Researcher: The target is a PIN domain nuclease from Bacteroidota, possibly one domain of a larger protein. Its sequence is MEIICLDTSVLVEYYRSKDKSKSFWFALSMKYQFNIPAVVKYEILRGDKKKDKFWINIFEYISILPFDTECAEIASEIYQLLKGKNQLVGSDDIMIAATAKKNKLKIATVNSEHFYRIEGIKIISPKDLNL

The starting binder is a nanobody, numbered sequentially rather than by an antibody scheme: EVQLVESGGGLVQAGGSLRLSCAASGRTFSLLGMGWFRQAPGKERTFVARIFLIDGTTYYADSVKGRFTISRDNAKNTVYLQMNSLKPEDTAIYYCAATRGGFGVESYKYWGQGTQVTVSS

What is the site like?

Modeller: It is largely helical and rich in aromatics, including the target's Tyr14, Trp25, Phe26, Phe54 and Tyr61, beside a strand carrying Gln33 and Phe34. All structures and binding effects here are predictions, not experimental findings. Each variant is compared with the parent, the best design so far, and the starting nanobody has no reliable pose.

Researcher: What does Arg50Leu+Ile54Tyr do in CDR2?

Modeller: It is predicted to be neutral, so the parent stays. Neither design docks convincingly, leaving no contacts to compare.

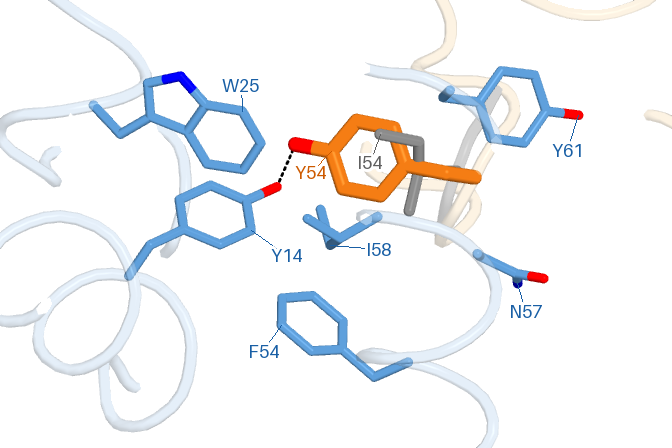
Ile54Tyr near the target's Phe54 and Tyr61, with the old side chain gray, the new one orange and target residues blue. Throughout, dashed lines are the polar contacts of just the one model drawn; the text goes by what most predictions agree on, which may be fewer bonds.

Researcher: And Phe29Thr+Gly101Asn, in CDR1 and CDR3?

Modeller: This variant ranks far better and becomes the parent. A defined pose appears, with Asn101 lying against the target's Gln33 and Phe34 and hydrogen bonding to both, through backbone atoms on one side or the other. Thr29 makes no lasting contact. An amide suits a strand's exposed backbone, but the two substitutions' effects cannot be separated.

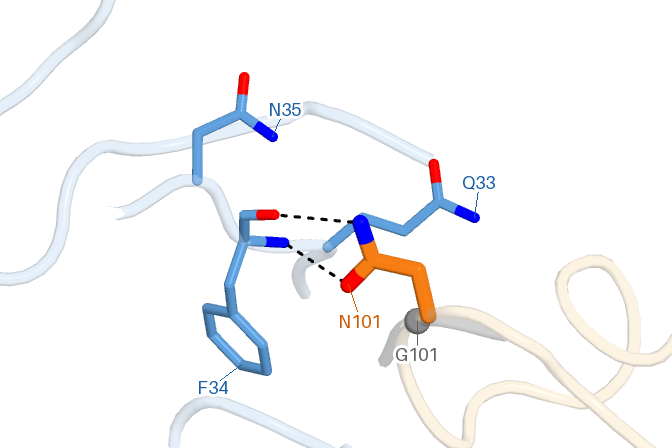
Gly101Asn beside the target's Gln33, Phe34 and Asn35.

Researcher: What about Arg50Glu+Glu106Thr?

Modeller: It is a far poorer predicted binder. In the parent, Arg50 rests on the target's Phe26, and Glu106 of CDR3 on its Met1; the variant has no dependable pose. A carboxylate may sit badly against that aromatic ring, though either substitution could be responsible.

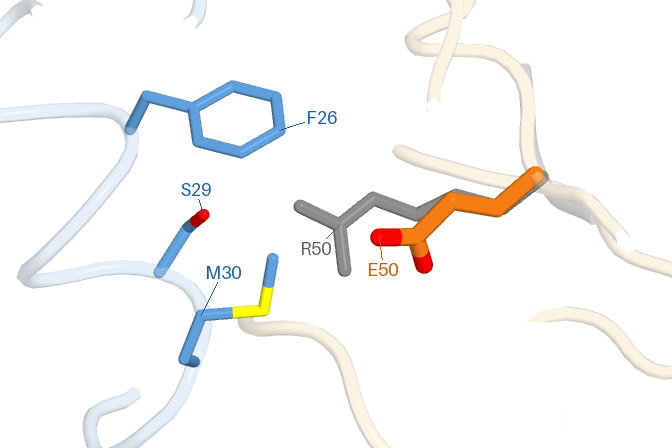
Arg50Glu near the target's Phe26, Ser29 and Met30.

Researcher: How does Asn101Ile fare?

Modeller: It is predicted to be strongly deleterious, and the docking becomes uncertain. Isoleucine is similar in size but cannot replace asparagine's side-chain hydrogen bond to the target's Phe34 backbone. That suggests the amide helps anchor CDR3.

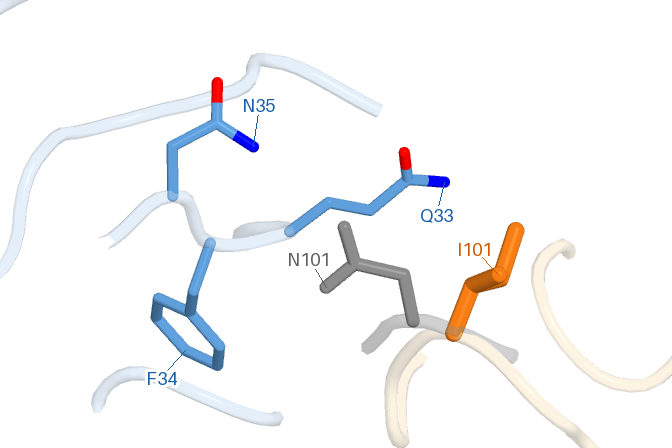
Asn101Ile beside the target's Gln33 and Phe34.

Researcher: What happens with Ile54Tyr+Phe103Tyr?

Modeller: The pair ranks far worse, with no settled pose. Ile54 had packed against the target's Phe54, Asn57, Ile58 and Tyr61, while Phe103 in CDR3 lay on its Ser29, the two backbones hydrogen bonded. Each substitution introduces a hydroxyl that may be costly to bury, but neither is isolated.

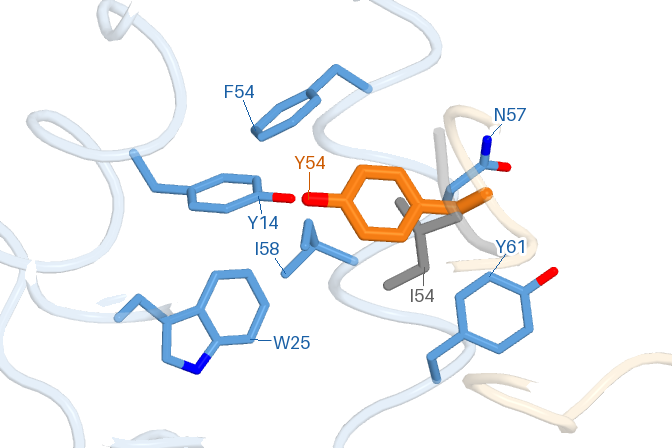
Ile54Tyr near the target's Phe54, Asn57, Ile58 and Tyr61.

Researcher: And Ser107Gly in CDR3?

Modeller: That is a poorer predicted binder. Both residues only graze the target's Met1 and Gln33. The binder even gains packing from Phe52 onto the target's Phe26, and a hydrogen bond from Glu106 to its Met1 backbone. These contacts don't explain the decline; perhaps glycine loosens the loop.

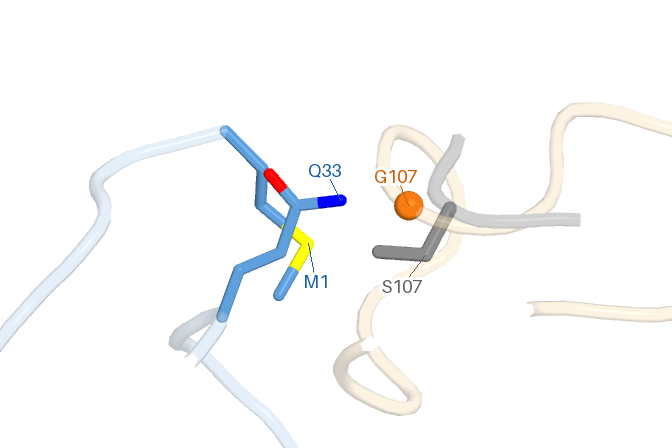
Ser107Gly near the target's Met1 and Gln33.

Researcher: What does Asp55Met do in CDR2?

Modeller: It ranks far worse, and no reliable pose remains. Asp55 had packed against the target's Tyr14 and hydrogen bonded to it. Methionine is a poor partner for a tyrosine hydroxyl, so a polar anchor is probably lost.

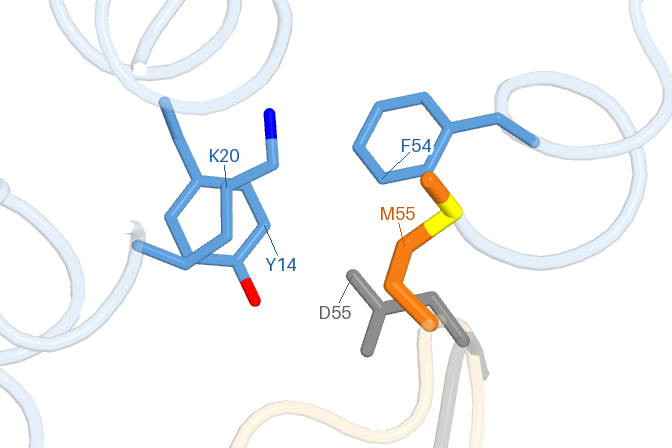
Asp55Met near the target's Tyr14, Lys20 and Phe54.

Researcher: How about Leu32Phe+Thr58Asn, in CDR1 and CDR2?

Modeller: The combination is predicted to be beneficial and is carried forward. Neither old residue held a steady contact. Now Phe32 packs against the target's Ser29 and Phe34, and Asn58 brushes its Ser21 and Phe26, although Ile54 loses touch with its Asn57. The larger ring plausibly fills a gap, but Asn58 may contribute too.

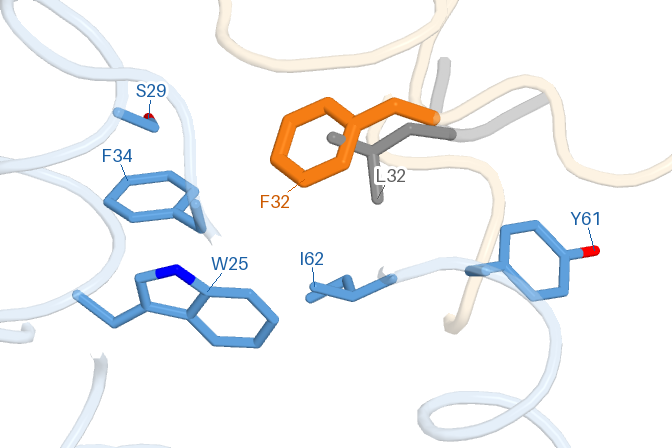
Leu32Phe near the target's Trp25, Ser29 and Phe34.

Researcher: And Arg50Ile?

Modeller: It ranks better, giving a new parent. Like arginine, isoleucine contacts the target's Phe26 and Met30, but it brings no charge to that greasy patch. Its compactness may also let neighbours settle: Ile54 regains the target's Asn57, Phe103 reaches its Met30, and Ser107 hydrogen bonds to its Gln33.

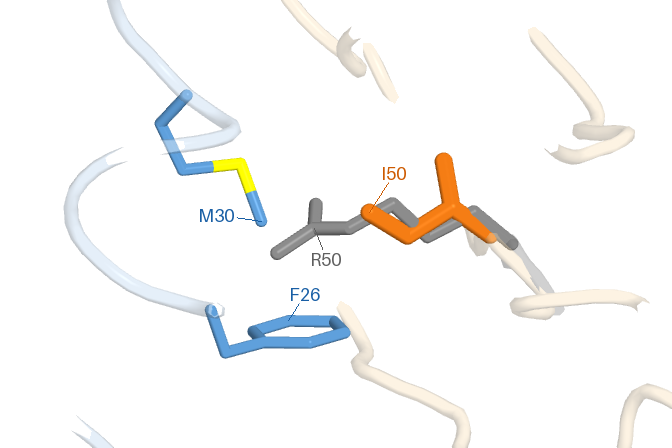
Arg50Ile beside the target's Phe26 and Met30.

Researcher: What comes of Asp55Tyr+Tyr59Met in CDR2?

Modeller: A far poorer predicted binder, with no clear docking. The variant replaces both the aspartate bonded to the target's Tyr14 and the ring covering its Phe26 and Met30. Losing Asp55 could be enough, given Asp55Met, so the effect of Tyr59Met is unresolved.

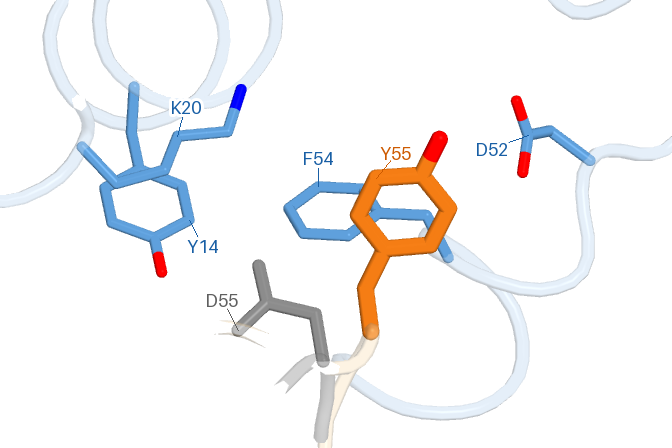
Asp55Tyr near the target's Tyr14, Lys20, Asp52 and Phe54.

Researcher: And Ile50Tyr+Asp55Val?

Modeller: This is predicted to be strongly deleterious, again without a trustworthy pose. Valine cannot reproduce the aspartate's hydrogen bond to the target's Tyr14. Tyrosine might also crowd the target's Phe26 and Met30, where Ile50 fitted, but the pair cannot establish that.

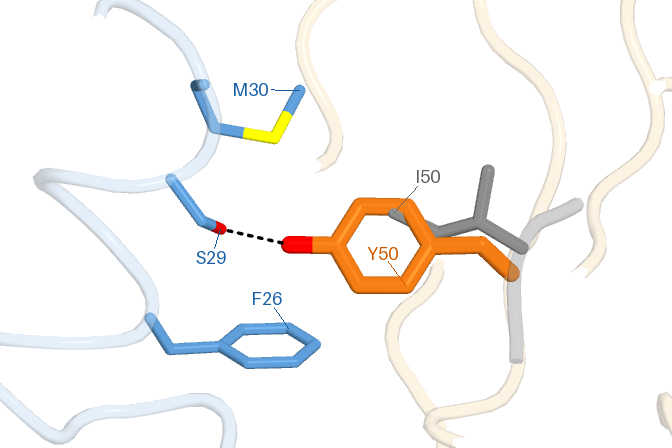
Ile50Tyr near the target's Phe26, Ser29 and Met30.

Researcher: What about Ser30Asn+Phe52Lys, in CDR1 and CDR2?

Modeller: It ranks far worse. Asn30 keeps serine's hydrogen bond to the target's Glu60 backbone. Phe52 had packed against the target's Tyr14 and Trp25; lysine touches and hydrogen bonds to Tyr14 but leaves Trp25. The binder's Phe32, Ile50 and Ile54 also lose packing with the target's Phe34, Phe26 and Phe54, respectively. Putting a charge into this aromatic cluster is the likelier cause.

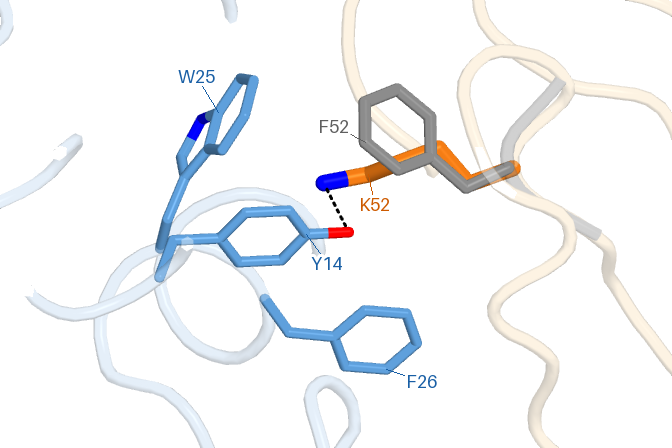
Phe52Lys near the target's Tyr14, Trp25 and Phe26.

Researcher: How does Glu106Asp compare?

Modeller: It is predicted to be neutral, and the parent is retained. Either acid just skims the target's Met1, so length seems to matter little here. The binder's Gly104 loses a backbone hydrogen bond with the target's Ser29, at no evident cost.

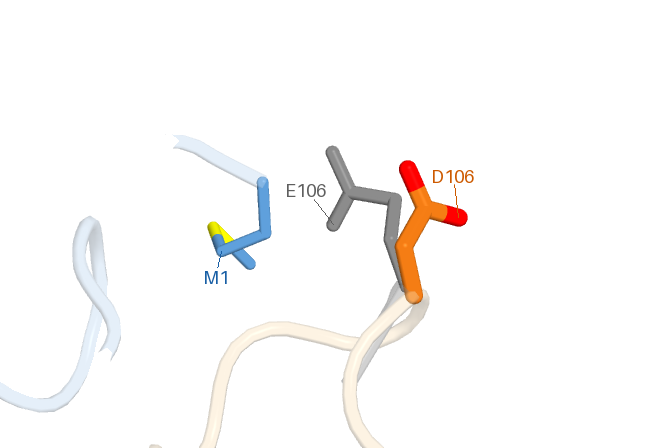
Glu106Asp near the target's Met1.

Researcher: And Ser107Arg?

Modeller: That variant is a far poorer predicted binder. Arginine hydrogen bonds to the target's Gln33, as serine did, and adds packing against it and Met1. However, the backbone hydrogen bonds from Asn101 to the target's Gln33 and from Gly104 to its Ser29 disappear, as does Ile54's contact with its Asn57. The bulky side chain may push CDR3 out of place.

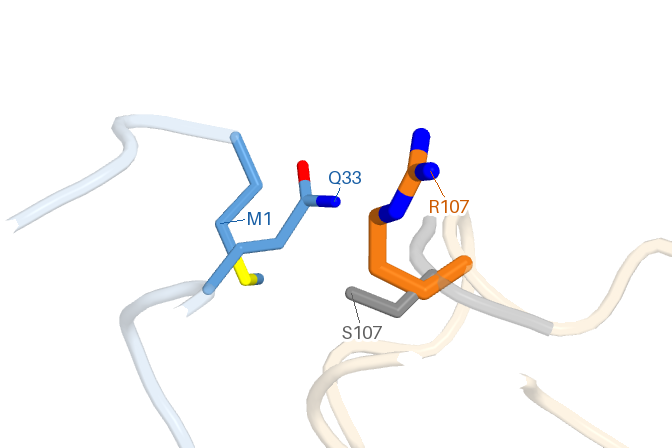
Ser107Arg beside the target's Met1 and Gln33.

Researcher: What does Ile54Phe do?

Modeller: It ranks better and becomes the parent. The ring meets the same target residues as isoleucine: Phe54, Asn57, Ile58 and Tyr61. The binder's Phe52 also reaches that Tyr61, while Asp55 keeps its hydrogen bond to the target's Tyr14 but no longer packs against it. A broader nonpolar face probably fits this helix more fully.

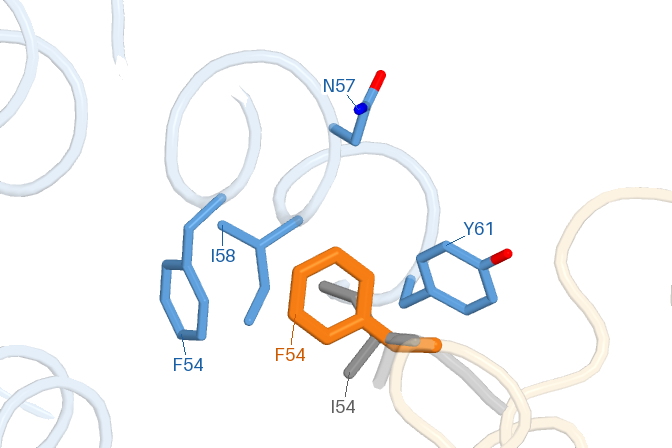
Ile54Phe beside the target's Phe54, Asn57, Ile58 and Tyr61.

Researcher: Which design is best overall?

Modeller: The one carrying Phe29Thr+Leu32Phe+Arg50Ile+Ile54Phe+Thr58Asn+Gly101Asn. It ranks far better than the start and has a confidently predicted interface. Its sequence is EVQLVESGGGLVQAGGSLRLSCAASGRTTSLFGMGWFRQAPGKERTFVAIIFLFDGTNYYADSVKGRFTISRDNAKNTVYLQMNSLKPEDTAIYYCAATRNGFGVESYKYWGQGTQVTVSS

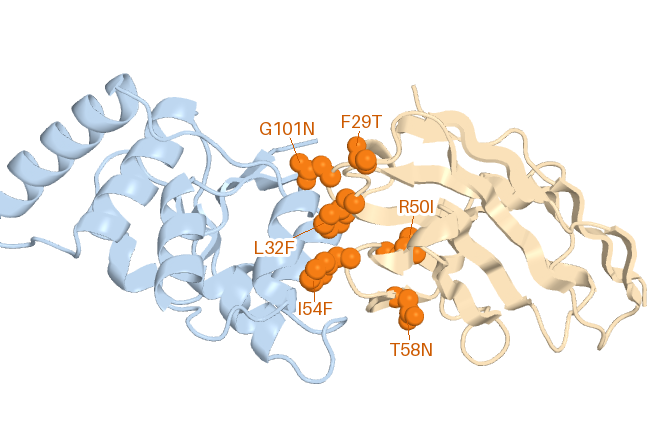
The final complex, with the target pale blue, the binder pale orange and side chains that differ from the start as orange spheres.

Researcher: So what does this target want from a binder?

Modeller: The predictions favor a hydrophobic centre with well-placed polar anchors. The binder's Phe52 and Phe54 cover the target's aromatic cluster around Ile58 and Tyr61, and Phe32 meets its Trp25 and Phe34. A compact, nonpolar Ile50 sits on the target's Met30, with the rings of Tyr59 and Phe103 covering both Met30 and Phe26.

Around these, the predictions favor Asp55 hydrogen bonding to the target's Tyr14, Asn101 to its Phe34 backbone, and a small, polar Ser107 to its Gln33. The binder's Ser30 and Thr57 add hydrogen bonds, though their importance is not isolated.

They disfavor nonpolar replacements at binder positions 55 and 101, and glycine or arginine at 107. Charges at 50 or 52, and tyrosine at 50, 54 or 103, also look risky, although much of that evidence comes from paired substitutions.